# Shaping a nanobody interface with the methyltransferase RlmH

The starting design was a 123-residue nanobody modelled against a largely helical surface of bacterial ribosomal RNA large subunit methyltransferase H (RlmH). Every structure and effect described here was computed by a predictive model, not measured. Numbering is sequential along each chain and follows no antibody scheme.

Target sequence: MKLRLICVGKLAEAWQRQAADEYAGRLQRYFPLEIVELKEEKGGRKGDVSGLLKREGDRILEKVPPQSFLLVLDERGRQFGSEQLAEKLGDEMLHGGRDWCLVIGGPYGLDPRLRQRADQLLSLSKMTFTHQMARIFLLEQLYRSSTILRNEPYHNR

Starting nanobody: EVQLLESGGGEVQPGGSLRLSCAASGFTISNYVMSWYRQAPGKQREWVSVIFPAPLILYAESVKGRFTISRDNAKNTLYLQMSSLRAEDTAVYYCAKVKADFDFSPGVEFLYWGQGTLVTVKP

Backbone model:
Amino acid sequence: MKLRLICVGKLAEAWQRQAADEYAGRLQRYFPLEIVELKEEKGGRKGDVSGLLKREGDRILEKVPPQSFLLVLDERGRQFGSEQLAEKLGDEMLHGGRDWCLVIGGPYGLDPRLRQRADQLLSLSKMTFTHQMARIFLLEQLYRSSTILRNEPYHNR
Amino acid sequence: EVQLLESGGGEVQPGGSLRLSCAASGFTISNYVMSWYRQAPGKQREWVSVIFPAPLILYAESVKGRFTISRDNAKNTLYLQMSSLRAEDTAVYYCAKVKADFDFSPGVEFLYWGQGTLVTVKP
Repeated sequence: MKLRLICVGKLAEAWQRQAADEYAGRLQRYFPLEIVELKEEKGGRKGDVSGLLKREGDRILEKVPPQSFLLVLDERGRQFGSEQLAEKLGDEMLHGGRDWCLVIGGPYGLDPRLRQRADQLLSLSKMTFTHQMARIFLLEQLYRSSTILRNEPYHNR
Repeated sequence: EVQLLESGGGEVQPGGSLRLSCAASGFTISNYVMSWYRQAPGKQREWVSVIFPAPLILYAESVKGRFTISRDNAKNTLYLQMSSLRAEDTAVYYCAKVKADFDFSPGVEFLYWGQGTLVTVKP
């Protein structure tokens, strides 16, 4: 089972990049991981958010593997506890599972076609995060869920 | 209302030590990414250290092995223990909270800043 994370934009702060690299490195102990970082769409002028989202969505959809289980981060998505996410990972592994493709939208939001295509809409918490911080927290949650699945300690490490 | 109040700055000789404190109110510090930044005279603010709610702590290369970030959840306070101080560590040190909003609007600031505390390492 292989993970692909499609995300939009660069991480602005050095510590954000280091944190993402750290959690991605830890997660790779459990799953092959590819991070696809797409460039942000240059601002359509005021009021053309739909056009911008369509162009961004086209580039995201191009990177989604055809047979993958598509998870899309969306504030209206289902909020999984870490144990529930671990159970879902475990079930997919046991049943000859599809590769997972996870998508984090850009600063302007998410193309509705991605919501329609998604096999699962996922929310990280009741509080929302910037798309940059969402990347770091998603990687941490996947790592945390992987440690739960393998019954490995993580608390205070 | 989020408030961050730094203290513990002052003058110190090279090789000396200081402990900076950041008292937080309006939120529970252990639930957020917290960081220290510094700004030397005439320079841009630069990242010093960050601590995550998960057990991840990172340091800028220039302070690695000399500075230690920590927090006391009972006091809702972030710390920076500085040792082996050098002249180039002279700066205003800022405590920062990562804003937890996932806001798609461009230009929304994702960090909250304290007022800063001055650290001067004598030449």

The binder gathered around target W15, contacting it through V33 of CDR1, V50 and F52 of CDR2, V98 of CDR3 and framework W47, while framework Y37 hydrogen-bonded to target E13 and W15. Further along CDR2, A54 and P55 met target E140 and Y154, and L56 and L58 lay along the target helix bearing Q18 to Y23. In CDR3, F102 reached target T128, F104 met target P107 and Y108, and F110 spanned target E13, Q16 and T130. Each round was compared with the best design up to that point, called the parent sequence.

## The W15 patch and the CDR3 flank

In round 1, V50M underperformed the parent sequence by a wide margin in silico. Binder V50 had rested against target W15, and the methionine variant could not be placed reliably. A longer, flexible chain probably fitted the indole ring less well than compact valine.

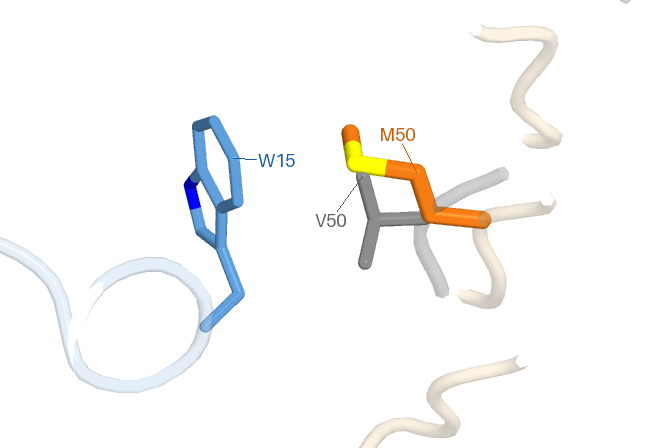
V50M beside target W15, with the old side chain in gray, the new one in orange and the target in blue. Each close-up shows one of several predicted models, with close polar atoms joined by dashes; the discussion ignores those that don't recur across predictions.

Round 2 introduced F110Y, which underperformed in silico. The phenylalanine had contacted target E13, Q16 and T130, whereas tyrosine gave no dependable binding geometry. The two differ only by a hydroxyl, which may have lacked room or a hydrogen-bonding partner.

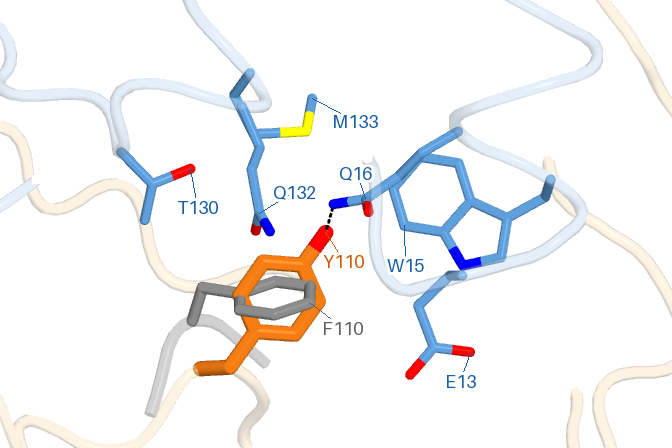
F110Y among target E13, W15, Q16, T130, Q132 and M133.

D101P, in round 3, also underperformed in the prediction. Binder D101 had only grazed the target loop at T128, F129 and T130, and the variant's placement was uncertain. Such light contacts explained little, although proline, which restricts the backbone and lacks an amide hydrogen, may have distorted CDR3.

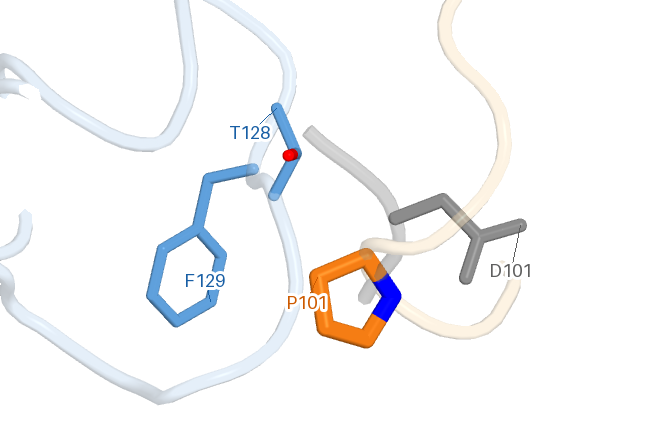
D101P next to target T128 and F129.

Round 4 combined V33T/A100R and heavily underperformed in silico. Binder V33 had touched target W15 and F137, while A100 had skimmed target M127 to F129. No reliable complex emerged. Threonine put a hydroxyl at a hydrophobic contact and arginine added bulk and charge, so either could have been responsible.

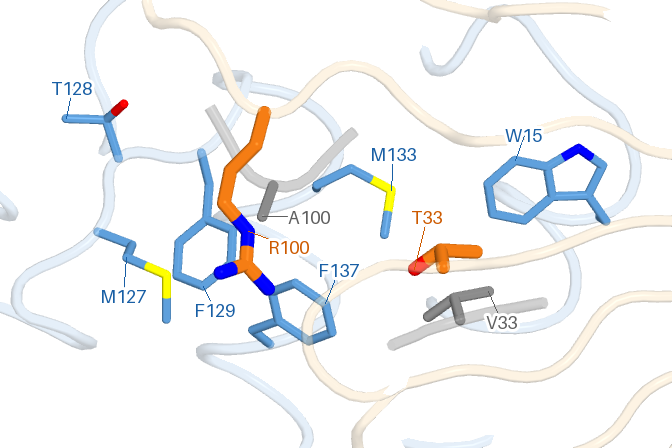
V33T/A100R with target W15, M127, T128, F129, M133 and F137.

In round 5, D103E far outperformed the starting design in silico and became the parent sequence. Binder D103 had brushed target P107, and E103 made no persistent contact with the target. Elsewhere, binder W47 gained target A14, and binder P55 lost target Y154. These contacts did not explain so large an effect from one extra methylene group.

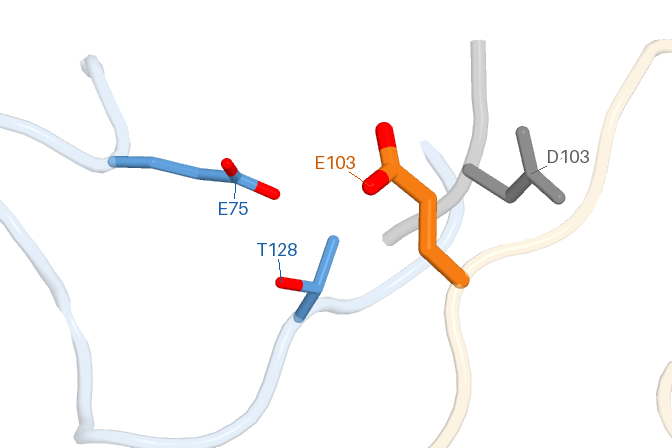
D103E shown with target E75 and T128.

## CDR2 and the target helices

Round 6 tested V50D, which underperformed the new parent sequence severely in silico. Valine's contact with target W15 gave way to a complex that could not be modelled with confidence. Burying a carboxylate against an indole would be expected to cost hydration while sacrificing nonpolar contact.

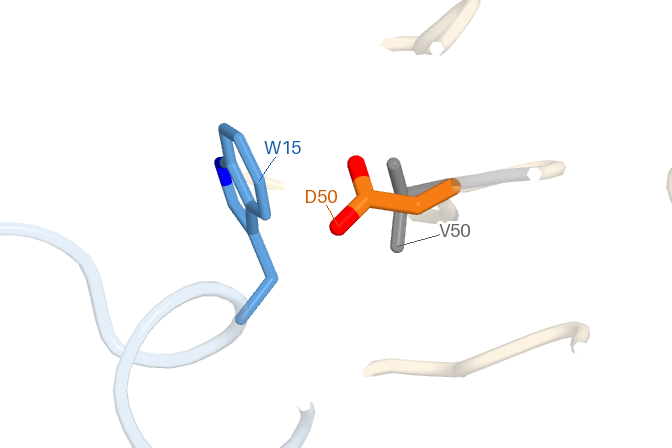
V50D beside target W15, with the variant laid onto the earlier design's pose.

L58V/A100K followed in round 7 and greatly underperformed in silico. Binder L58 had lain against target Q18 and A19, and A100 now met target M127, but the variant had no trustworthy placement. Valine may have fallen short of the helix, or lysine may have crowded the loop. As in round 4, the effect of a long cationic residue at binder position 100 was not isolated.

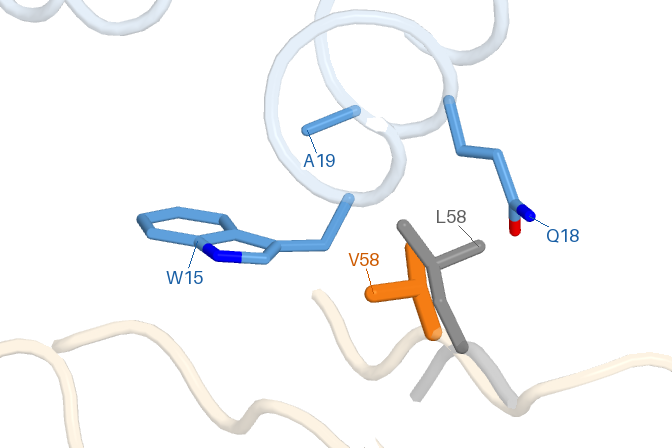
L58V near target W15, Q18 and A19.

In round 8, V50A underperformed markedly in the prediction. Alanine removed two methyl groups from the side chain facing target W15, and the binding mode became uncertain. Alongside the methionine and aspartate results, this suggested that the site needed valine's size and shape as well as its hydrophobicity.

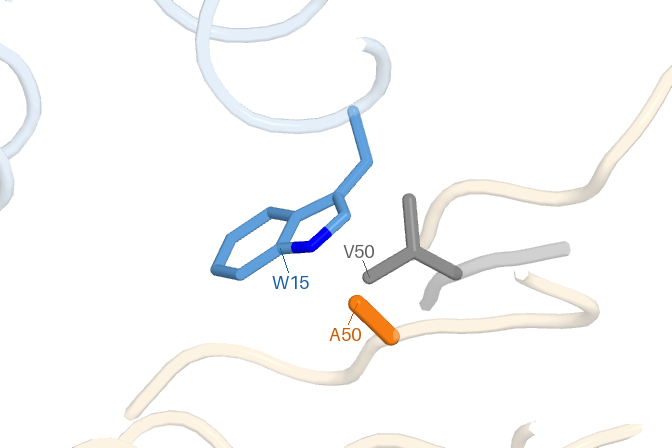
V50A facing target W15.

Round 9 introduced A54L, which outperformed the parent sequence in silico and was carried forward with D103E. Alanine had reached only target E140, whereas leucine also contacted target Y23 and F137. Nearby, binder P53 gained target F137, binder P55 regained target Y154, and binder L58 reached target W15. The larger hydrophobic side chain appeared to fill space between the helices and settle the surrounding loop.

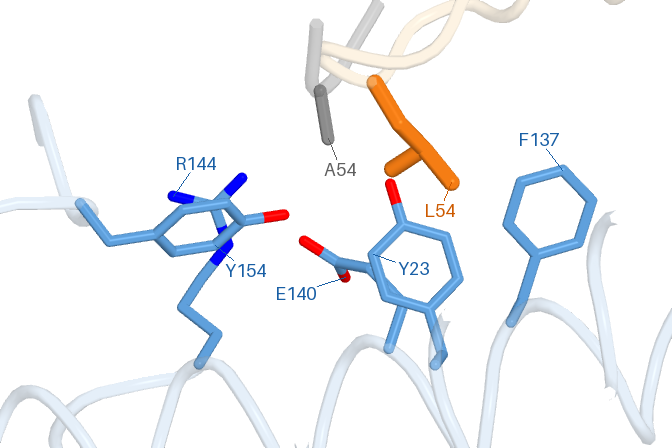
A54L among target Y23, F137, E140, R144 and Y154.

With F52D, round 10 produced a variant that strongly underperformed in silico. Binder F52 had covered target W15 and A19, and no credible arrangement was found with aspartate. A short, charged side chain was presumably a poor substitute for an aromatic ring on this nonpolar surface.

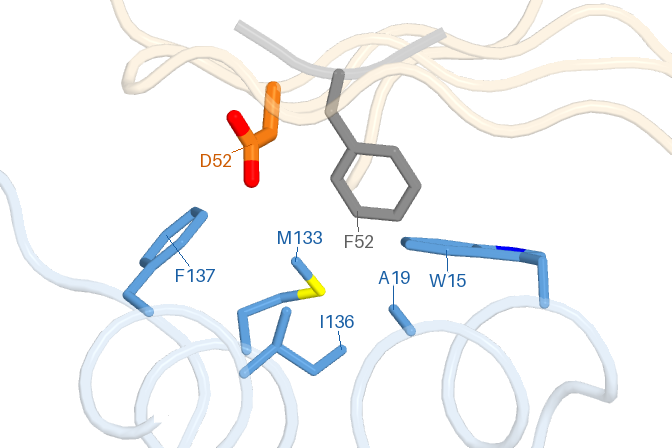
F52D with target W15, A19, M133, I136 and F137.

Round 11 tested V50Y, and the variant underperformed by a large margin in silico. Where valine had sat against target W15, tyrosine left the complex poorly defined, probably because its ring was too bulky. Smaller, longer, charged and aromatic replacements had thus all fared poorly, consistent with a closely fitted site.

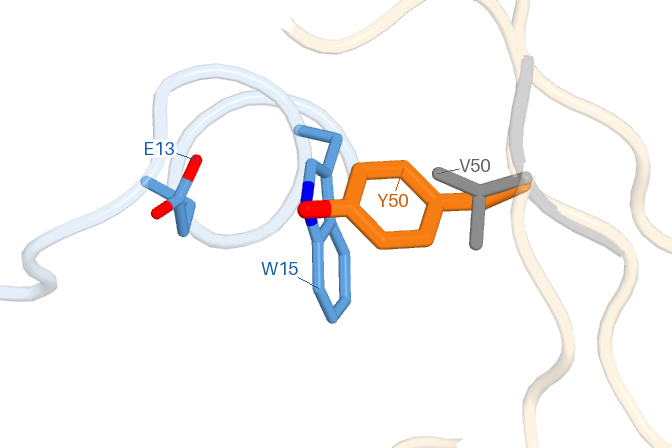
V50Y near target E13 and W15, with the variant laid onto the earlier design's pose.

In round 12, L54W roughly matched the parent sequence in silico, and leucine was retained. Tryptophan kept the contacts with target Y23, F137 and E140, added target I136 and hydrogen-bonded to target Y23, but binder P53 lost target F137. The position apparently had room for a large ring, though the added interactions brought no net predicted benefit.

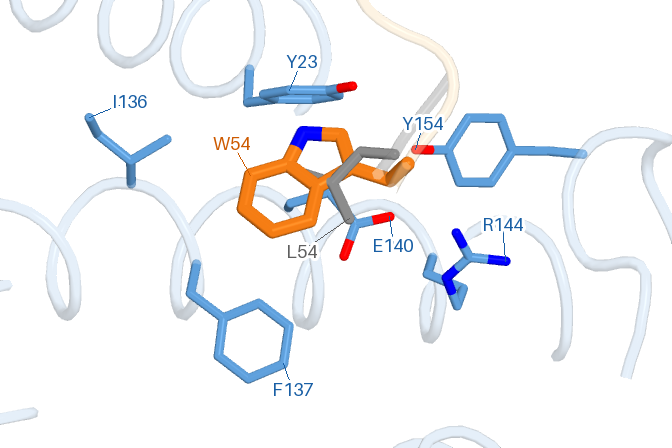
L54W among target Y23, I136, F137, E140, R144 and Y154.

The pair L54Q/L56V, in round 13, underperformed substantially in silico. Binder L54 had contacted target Y23, F137 and E140, and binder L56 had met target A19 and Y23. The variant could not be positioned with confidence. Making one leucine polar and shortening the other may have eroded the hydrophobic cover of target Y23, but their contributions could not be separated.

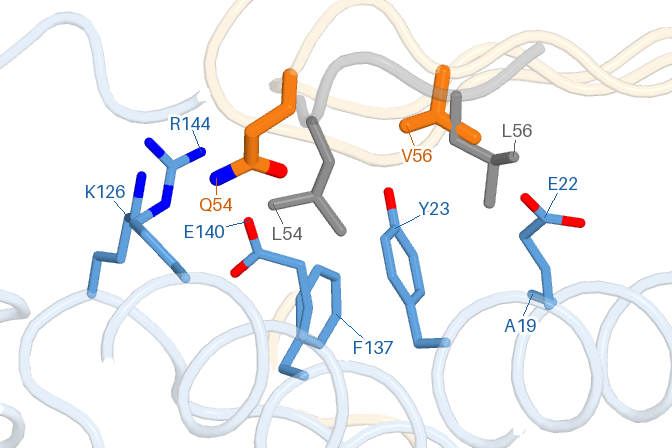
L54Q/L56V laid onto the earlier design's pose, with target residues including A19, E22, Y23, F137 and E140.

## CDR3 and the neighbouring target loop

Round 14 combined K99R/F104L, which outperformed the parent sequence in silico, and both mutations were kept. Binder K99 had lightly touched target F129, while R99 had no lasting target contact. At binder position 104, a marginal contact shifted from target P107 to T130. Binder F110 meanwhile gained target M133 and lost target E13. A small rearrangement of CDR3 was a plausible cause, though neither mutation could be credited alone.

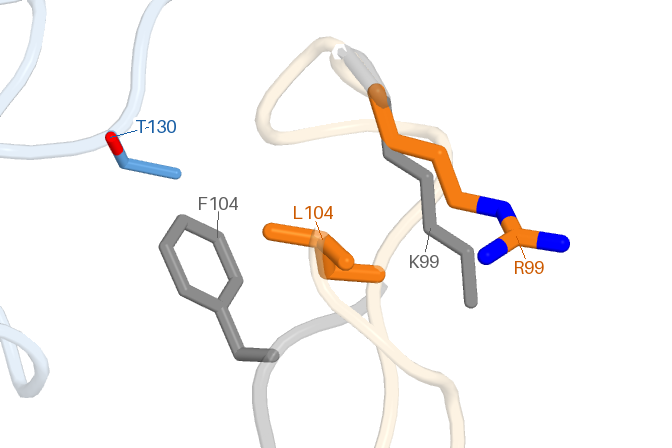
K99R/F104L with target T130, the old binder laid onto the new pose.

In round 15, L54S/D101P underperformed sharply in the prediction. Binder L54 had bridged target Y23, F137 and E140, and D101 by now lay against target T128 and F129, sharing a backbone-to-backbone hydrogen bond with T128. The variant had no reliable orientation. Serine would give up hydrophobic contact, and proline could disturb the backbone pairing. D101P had been unfavorable alone on the starting design, but its share here was unresolved.

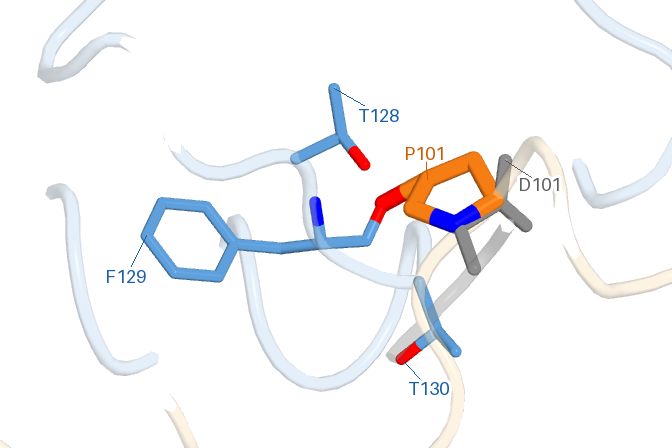
D101P beside target T128, F129 and T130.

Round 16 introduced V98A, which far underperformed the parent sequence in silico. Binder V98 had pressed against target W15, and the alanine variant yielded no convincing complex. As with V50A, trimming a valine probably left a gap beside the indole.

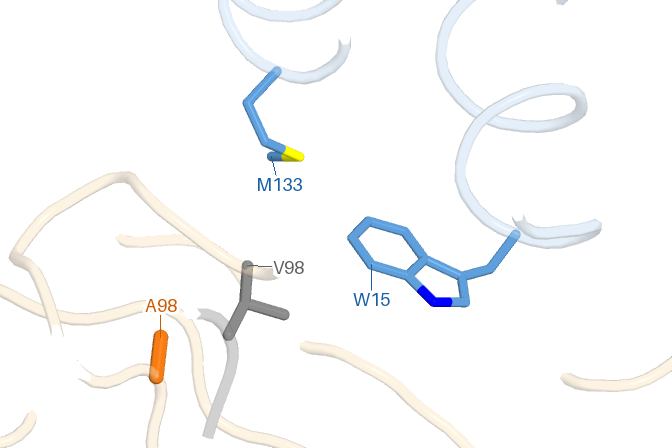
V98A next to target W15 and M133.

## The interface as a whole

The best design was that of round 14, which carried A54L/K99R/D103E/F104L. It far outperformed the starting design in silico, and its interface was predicted with confidence.

Best nanobody: EVQLLESGGGEVQPGGSLRLSCAASGFTISNYVMSWYRQAPGKQREWVSVIFPLPLILYAESVKGRFTISRDNAKNTLYLQMSSLRAEDTAVYYCAKVRADFELSPGVEFLYWGQGTLVTVKP

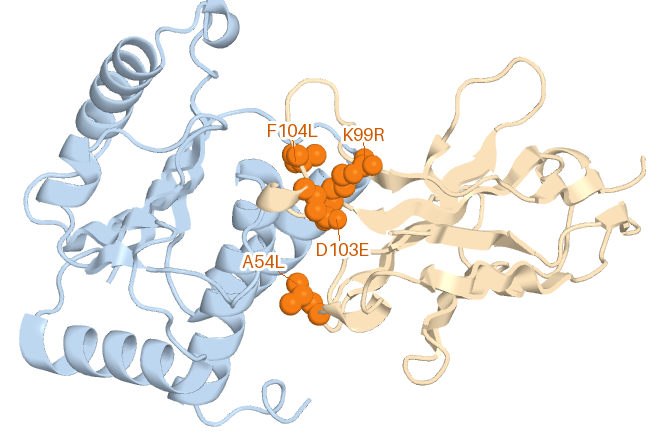
The whole final complex, with the target in pale blue, the binder in pale orange and side chains that differ from the start as orange spheres.

The predictions favored, above all, a close hydrophobic enclosure of target W15. In the best design this came from binder V33, W47, V50, F52, L58, V98 and F110, with Y37 supplying hydrogen bonds to target E13 and W15. Single mutations supported valine at binder positions 50 and 98 and phenylalanine at 52 and 110.

A second patch, around target Y23, F137 and E140, favored a large hydrophobic residue at binder position 54, where leucine sufficed and tryptophan did about as well, flanked by P53, P55 and L56. Along the target loop, binder Y32 met target M127, and binder D101 paired with the backbone of target T128. Glutamate at binder position 103 and the R99/L104 pair were also preferred, despite making little direct contact.

The predictions argued against shrinking the valines beside target W15, enlarging binder position 50, placing aspartate at 50 or 52, adding a hydroxyl at 110 and putting proline at 101. Polar residues at binder positions 33 and 54, shorter ones at 56 and 58, and long cationic ones at 100 were disfavored only within double mutations, so those cautions remained tentative.